A phenylalanine in one of the target's loops is the landmark of this site, and the starting binder gathers several side chains around it. The target is an Actinomycetes protein annotated as containing the C-terminal domain of microcin J25-processing protein McjB, and the binder is a 66-residue helical minibinder.

Target sequence: MTSPCAIPPRTSVGRARVLPGIAAGIAAVLAKLPPKYLCATMEFVRGAARPAPAVVVADAREAVLAASLRCAVDGCLRLSIATALLCRFRGVWPTWRVGVRSTPFSAHAWVEADGRAIGESFPDGYYHPILTVAPRGFA

Starting binder: EDIRERFYKRALDSLDDPEEKERFAKIYSRAVPNPAFDFFIDMGEEMSKEELVEFVKKLLEIDESQ

This is the structural model for those sequences.
């Protein structure tokens, strides 16, 4: 529920940054790579970055959605990559996952923080992870 | 070319057990493609035969849990 009191003008002031748009653009390219190269790239970019807090991941995800129609419509892979990249630009890393389920037979890509999927409506265990790039030392 | 059909045939051929083949065929008949699904298919296409067998059997296990 949006608050009826005025949100301070500073939260709406030109904090529009091109970084979410850049992250989305890079993600669009990375999403076209063969999976081995995408995975290697994500591991490289992750480096030794510390785990992102859930609020940071949520903010990054929303910023990407606001900056990229393609991520918003049918782009869970692009959205998840862009979110991770934006987090990395901000010095942290979420757990990035791709998973599958059999009924219906489908795949999804998402990000996790604090042990839970961020910005998704599905319950824990709904998709079985088949690919994960997590902060080092944290699975 | 149809990477989904190629994956399907390769994955089906990776299984020796006719019952497992039938289970996989049933799962695949309910596929809901999207870009993440095609990425998943591409992952399977990168796999060796031995890796693909393990991959497909994991899908059968996931199906049993649902």
């Amino acid at each position: 529920m949006t608050s009826p009191c005025a949100i301070p003008p500073r939260t709406s002031v030109g904090r529009a940054r091109v970084l979410p748009g850049i992250a989305a653009g890079i993600a669009a390219v990375l999403a076209k790579l063969p999976p081995k190269y995408l995975c290697a790239t994500m591991e490289f970019v992750r480096g030794a970055a510390r785990p992102a807090p859930a609020v940071v991941v949520a903010d990054a995800r929303e910023a990407v959605l606001a900056a990229s129609l393609r991520c918003a419509v049918d782009g869970c892979l692009r959205l998840s990559i862009a979110t991770a990249l934006l987090c990395r630009f901000r010095g942290v890393w979420p757990t990035w996952r791709v998973g599958v389920r059999s009924t219906p037979f489908s795949a999804h890509a998402w990000v996790e923080a604090d042990g839970r999927a961020i910005g998704e409506s599905f319950p824990d265990g709904y998709y079985h992870p088949i690919l994960t790039v997590a902060p080092r030392g944290f699975a | 070319e149809d990477i989904r059909e190629r994956f399907y045939k390769r994955a089906l051929d990776s299984l020796d057990d006719p019952e497992e083949k039938e289970r996989f065929a049933k799962i695949y008949s309910r596929a809901v493609p999207n870009p993440a699904f095609d990425f998943f298919i591409d992952m399977g296409e990168e796999m060796s035969k031995e890796e693909l067998v393990e991959f497909v059997k994991k899908l059968l296990e996931i199906d049993e849990s649902q």

That landmark is target Phe105. The binder also covers a hydrophobic patch around target Val98, Val100, Ile130 and Leu131, and meets target Pro35 and His128. All structures and effects here are computed, not measured, with each effect based on how a structure prediction model rates the interface. Each trial modifies the current lead, meaning the best design so far, and changes carry forward only where stated.

## Trial 1: position 37

Swap in Phe37 to Leu and the design ends up a stronger predicted binder. In binder helix 3, Phe37 rests against target Phe105 and Ser106. Leucine keeps both and adds target Ala107, so the smaller, branched side chain may fit this stretch better. Elsewhere, binder Arg30 loses its backbone hydrogen bond with target Phe105, and binder Met43 leaves target Leu131. This design becomes the current lead.

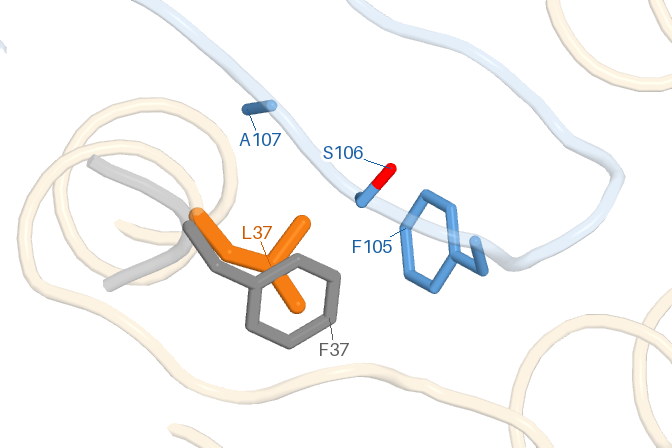
Phe37 to Leu, with the old side chain gray, the new one orange, and target Phe105, Ser106 and Ala107 blue. Dashes in these pictures mark polar contacts in a single prediction; the discussion ignores those that don't recur across predictions.

## Trial 2: position 42

Asp42 to Arg against this target: a probable wash in predicted binding. Either side chain touches target Pro35 from helix 3, and arginine adds hydrogen bonds to the backbone of target Ala31 and Leu33. These bring no clear gain, perhaps because pinning down a flexible, well-hydrated side chain has its own cost.

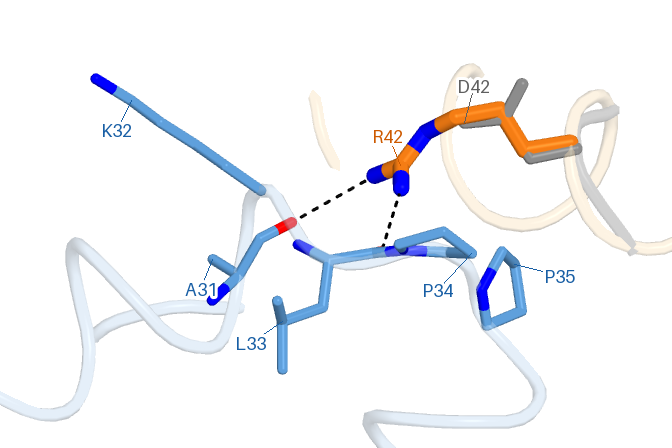
Asp42 to Arg beside target Ala31, Leu33 and Pro35.

## Trial 3: position 62

Ile62 to His — predicted call: far worse. Isoleucine in helix 4 leans on target His128, whereas histidine lies against target Arg101. Binder Gln66 loses its contact with that arginine and its hydrogen bonds to target Ser102, although the backbone of binder Asp63 gains a bond there. A polar ring seems a poor substitute for aliphatic packing here.

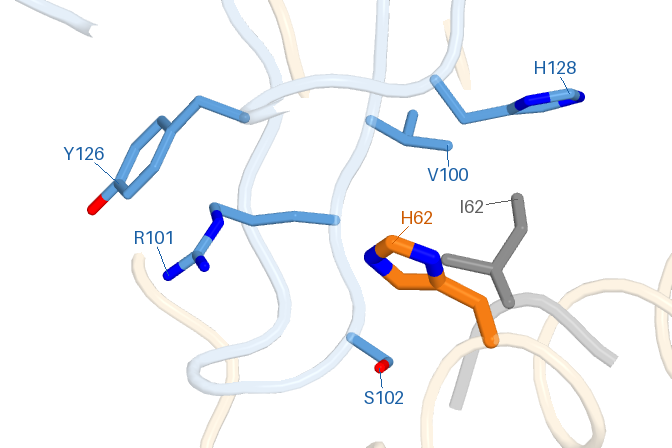
Ile62 to His near target Arg101, Ser102 and His128.

## Trial 4: positions 36, 46, 62 and 66

Swap in Ala36 to Ile, Glu46 to Asn, Ile62 to Gln and Gln66 to Glu, and predicted binding ends up far weaker. The model cannot place the binder reliably, so there are no new contacts to read. Isoleucine may crowd the spot alanine occupies against target Ala107 and His108, but any of these changes could be responsible.

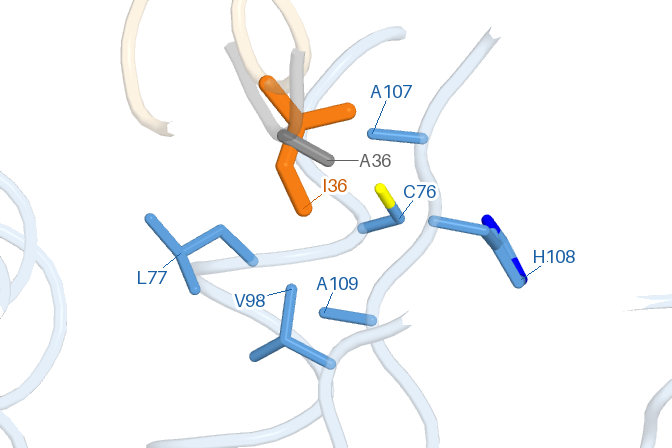
Ala36 to Ile with target Leu77, Ala107 and His108.

## Trial 5: positions 31, 42, 63 and 66

Ala31 to Tyr, Asp42 to Phe, Asp63 to Gln and Gln66 to Ser together: a large predicted impairment. No dependable binding pose emerges. In the current lead, Ala31 sits against target Phe105, while Asp63 and Gln66 hydrogen bond to target Ser102, so crowding and lost polar contacts are both plausible.

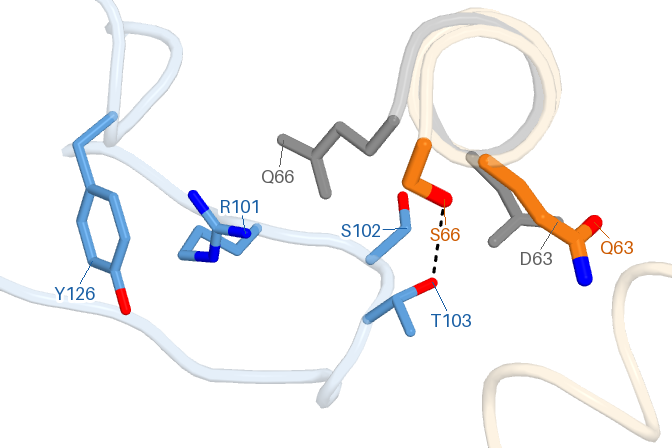
Gln66 to Ser and Asp63 to Gln with target Arg101, Ser102 and Thr103.

## Trial 6: positions 30, 37, 42 and 62

Arg30 to Tyr, Leu37 to Ser, Asp42 to Phe and Ile62 to Leu — the model's call: far worse. Again the binder's placement is uncertain. Small, polar serine is unlikely to replace the packing of Leu37 along target Phe105 to Ala107, though this trial cannot single it out.

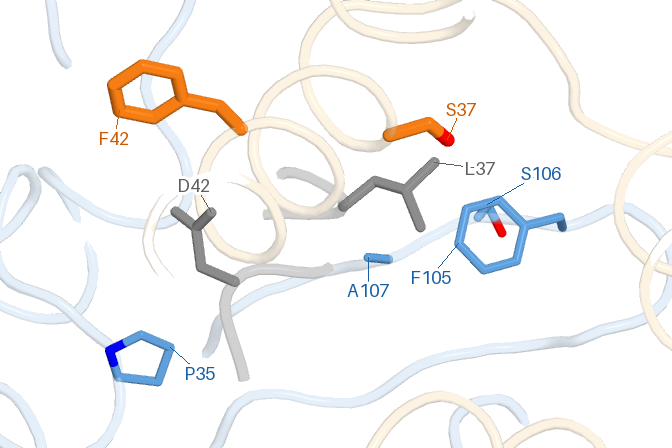
Leu37 to Ser and Asp42 to Phe with target Pro35, Phe105 and Ala107.

## Trial 7: position 37

Change Leu37 to Met and the design ends up a weaker predicted binder. Methionine touches the same target residues, Phe105, Ser106 and Ala107. Among the shifts elsewhere, binder Gln66 trades a hydrogen bond to target Ser102 for one to target Arg101. The contacts do not clearly explain the drop.

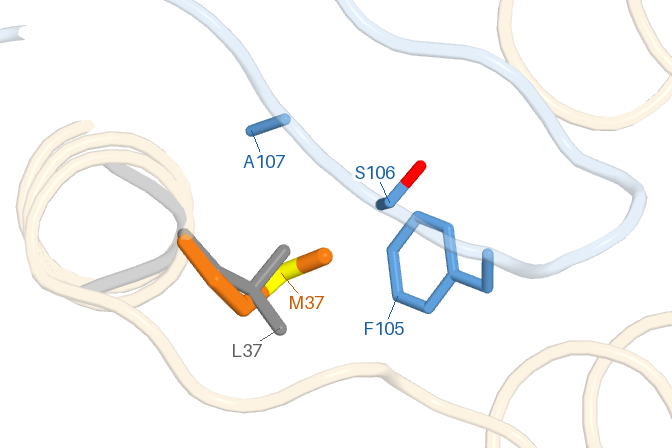
Leu37 to Met beside target Phe105, Ser106 and Ala107.

## Trial 8: position 58

Lys58 to Gln: probably a wash, according to the prediction. Lysine in helix 4 lies against target His128, while glutamine only grazes it. That particular contact appears to contribute little, and the current lead keeps its lysine.

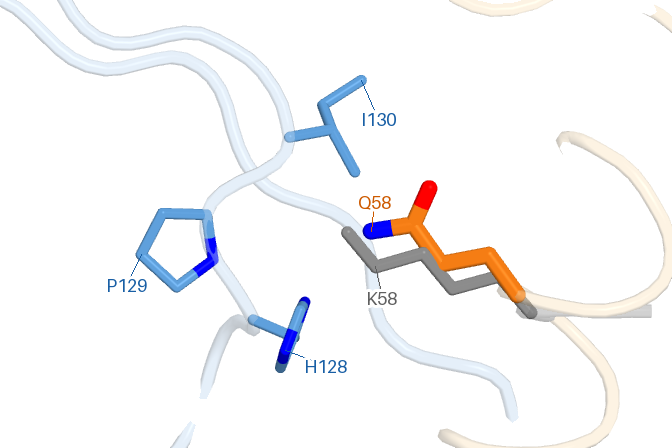
Lys58 to Gln near target His128, Pro129 and Ile130.

## Trial 9: positions 31, 40, 46 and 63

Ala31 to Glu, Phe40 to Val, Glu46 to Tyr and Asp63 to Ser — computed call: far worse. Val40 retains target Val100 and Ile130 but no longer reaches Phe105, which Glu31 now hardly meets. Tyr46 lies on target Pro34 and Pro35, giving up the hydrogen bond to the backbone of target Lys36, and Ser63 loses the bond to target Ser102. These losses may add up.

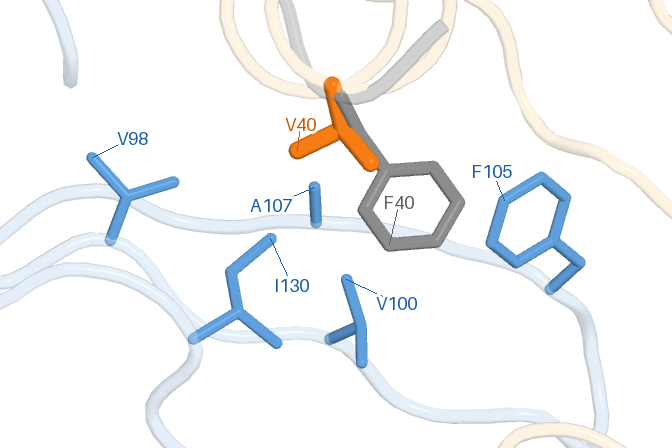
Phe40 to Val among target Val100, Phe105 and Ile130.

## Trial 10: positions 27, 34, 40 and 66

Swap in Ile27 to Leu, Asn34 to Met, Phe40 to Leu and Gln66 to Lys, and the binder is expected to be much weaker. Leu27 and Leu40 both stay on target Phe105, so the polar changes look more suspect. Met34 cannot make asparagine's hydrogen bond to the backbone of target Ala107. Lys66 gives up bonds to target Ser102 and Thr103 and brings a positive charge close to target Arg101.

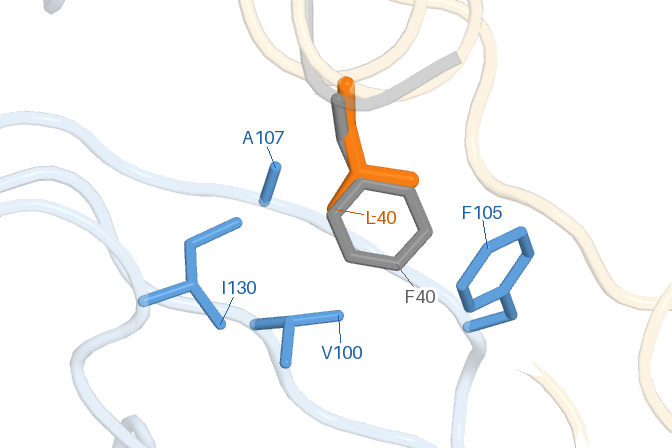
Phe40 to Leu among target Val100, Phe105, Ala107 and Ile130.

## Trial 11: positions 40, 43, 62 and 63

Phe40 to Ile, Met43 to Leu, Ile62 to Leu and Asp63 to Glu against this target: a probable improvement in predicted binding. Ile40 exchanges target Phe105 for Val98 while keeping Val100 and Ile130. Leu43 stays on target Pro35 and moves from Ile130 to Leu131, and Leu62 keeps target His128. Glu63 and Gln66 each lose a hydrogen bond to target Ser102, but the backbone of binder Leu59 gains one.

Binder Phe55 and Leu59 also pick up target Ile130 and Val100, respectively. Closer aliphatic packing on the target's strands is a plausible reason, though no single change can claim it. All four enter the current lead.

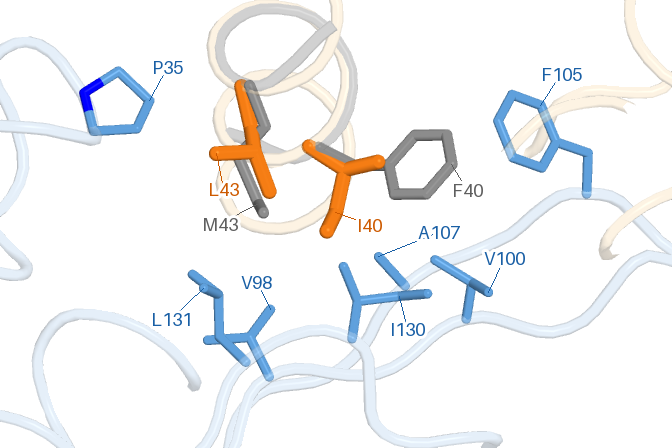
Phe40 to Ile and Met43 to Leu with target Pro35, Val98, Val100, Ile130 and Leu131.

## Trial 12: position 37

Leu37 to Met — predicted call: no difference. Both side chains cover target Phe105, Ser106 and Ala107, and binder Val32 gains a contact with that serine. Leucine stays. The same change was unfavorable in trial 7, a reminder that an effect can depend on the surrounding sequence.

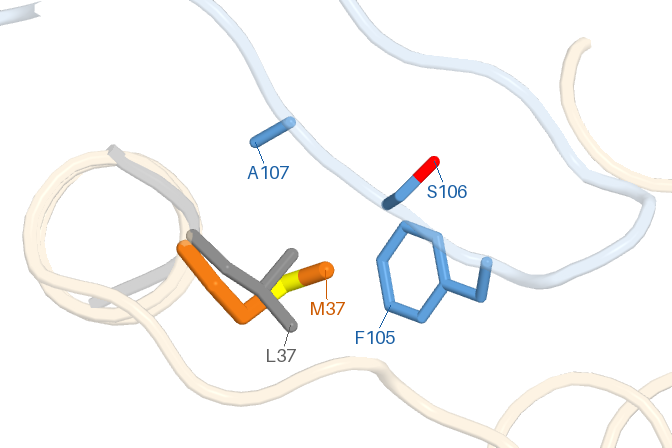
Leu37 to Met next to target Phe105, Ser106 and Ala107.

## Trial 13: positions 28, 36, 42 and 59

Swap in Tyr28 to Phe, Ala36 to Ser, Asp42 to Ser and Leu59 to Phe, and modelled binding ends up weaker. Every changed position keeps its partners, so the contacts leave this unexplained. Burying the Ser36 hydroxyl against target Ala107 and His108 might carry a cost, as might the bulk of Phe59 against target Val100 and Phe105.

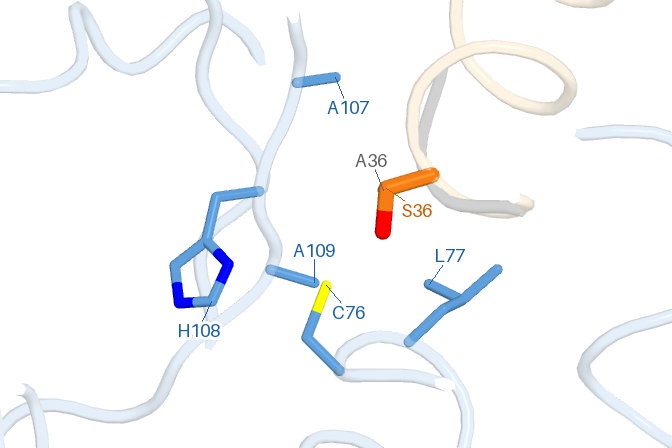
Ala36 to Ser near target Leu77, Ala107 and His108.

## Trial 14: position 62

Leu62 to Val: a probable impairment, by the model's estimate. Valine still meets target His128 and also touches Ser102, while binder Gln66 comes away from target Arg101. The shorter side chain may fill this space less well, which suggests that reach matters along with hydrophobicity.

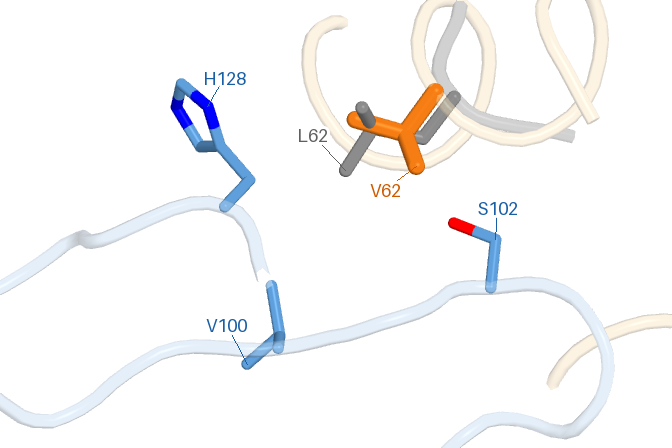
Leu62 to Val with target Val100, Ser102 and His128.

## Trial 15: positions 30, 40, 42 and 55

Arg30 to Thr, Ile40 to Phe, Asp42 to Lys and Phe55 to Leu — computed call: about the same. Thr30 settles on target Pro104 and hydrogen bonds to the Phe105 backbone. Phe40 trades target Val98 back for Phe105, and Lys42 stays on target Pro35. Meanwhile, Leu55 scarcely reaches target Ile130, and binder Asn34 loses its bond to target Ala107. Gains and losses may cancel.

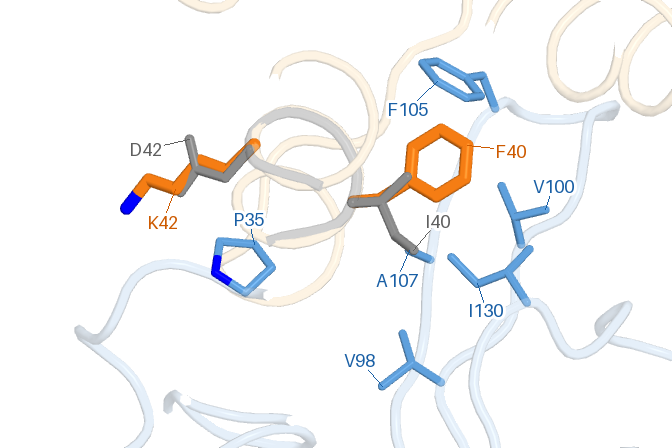
Ile40 to Phe and Asp42 to Lys with target Pro35, Val98, Phe105 and Ile130.

## Trial 16: positions 27, 37, 43 and 66

Swap in Ile27 to Leu, Leu37 to Ser, Leu43 to Tyr and Gln66 to Asn, and the design ends up a far weaker predicted binder. Ser37 leaves target Phe105 and Ser106 and only brushes Ala107, to which binder Asn34 no longer bonds. The shorter Asn66 touches target Thr103 without glutamine's hydrogen bonds. Leu27 adds target Ser102 and Tyr43 adds target Ile130, apparently without making up for the looser hold on the loop.

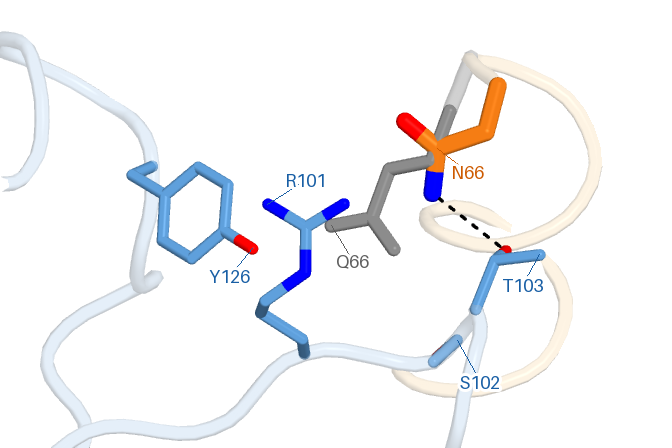
Gln66 to Asn beside target Arg101, Ser102 and Thr103.

## Trial 17: position 42

Asp42 to Arg against this target: a predicted wash. As in trial 2, arginine keeps target Pro35 and adds hydrogen bonds to the backbone of target Ala31 and Leu33. In both backgrounds, the extra bonds leave predicted binding about where it was.

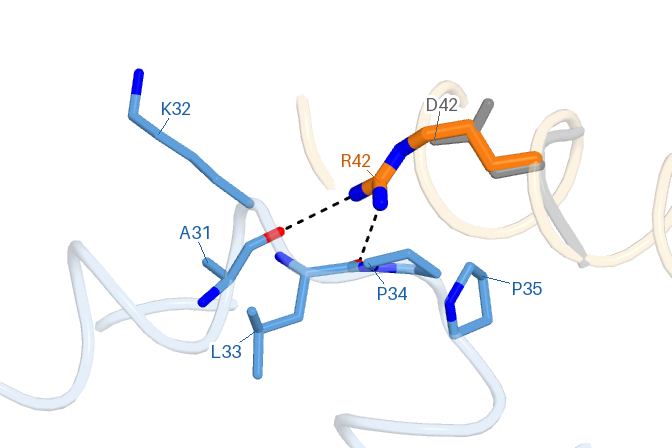
Asp42 to Arg near target Ala31, Leu33 and Pro35.

## Trial 18: position 62

Leu62 to Thr — the model's call: worse. Threonine contacts target Ser102 in place of His128. Taken with the valine and histidine results, this suggests that the position suits a fairly large aliphatic side chain.

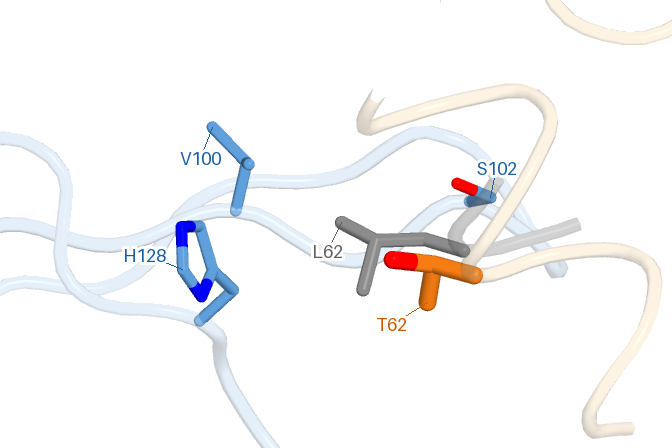
Leu62 to Thr with target Val100, Ser102 and His128.

## Trial 19: position 42

Swap in Asp42 to Lys and the design is predicted to bind much like the current lead. Lysine rests on target Pro35 as aspartate does, and binder Glu63 gains a contact with target Thr103. The sign of the charge seems to matter little beside this uncharged proline, and aspartate stays.

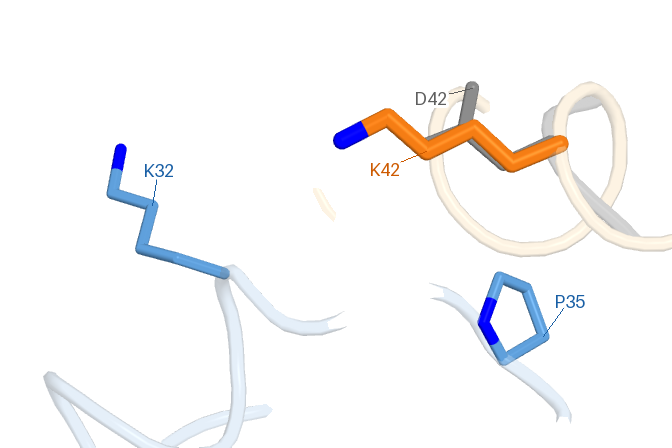
Asp42 to Lys beside target Lys32 and Pro35.

## The resulting design

The best design overall comes from trial 11 and carries Phe37 to Leu, Phe40 to Ile, Met43 to Leu, Ile62 to Leu and Asp63 to Glu. It is predicted to bind far better than the start, and its interface is modelled with confidence.

Final binder: EDIRERFYKRALDSLDDPEEKERFAKIYSRAVPNPALDFIIDLGEEMSKEELVEFVKKLLELEESQ

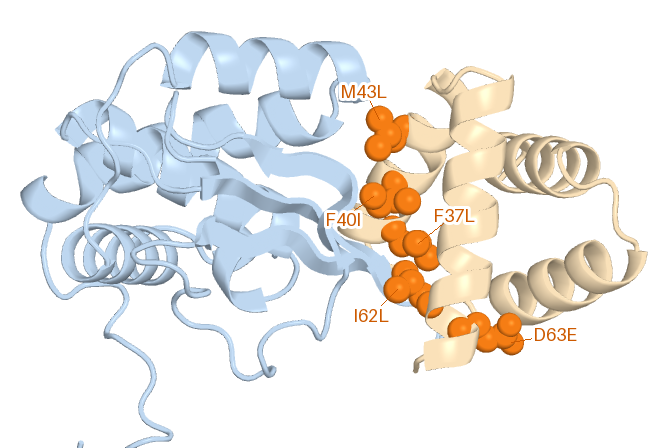
The final complex, with the target pale blue, the binder pale orange and side chains that differ from the start as orange spheres.

## What this target wants

The predictions favor hydrophobic packing around target Phe105 and across the neighboring strands. Binder Ile27, Tyr28, Ala31, Leu37 and Leu59 surround the phenylalanine, while binder Phe39, Ile40, Leu43 and Phe55 cover the strand patch. The clearest preferences are at binder positions 37 and 62. At 37, leucine beats phenylalanine and matches or beats methionine. At 62, leucine or isoleucine is favored against target His128. Ile40 and Leu43 are supported only as part of a group.

Hydrogen bonds from the binder's Val32 backbone, Asn34 and Gln66 tie it to the target backbone in and beside the Phe105 loop, and they look worth preserving, although none of these residues is changed alone. Binder position 42 accepts either charge, and position 58 tolerates glutamine.

The predictions disfavor histidine, valine and threonine at binder position 62. With less certainty, since these appear only in combinations, they also argue against serine at 37, replacing the small Ala36, and putting a positive charge at 66 beside target Arg101.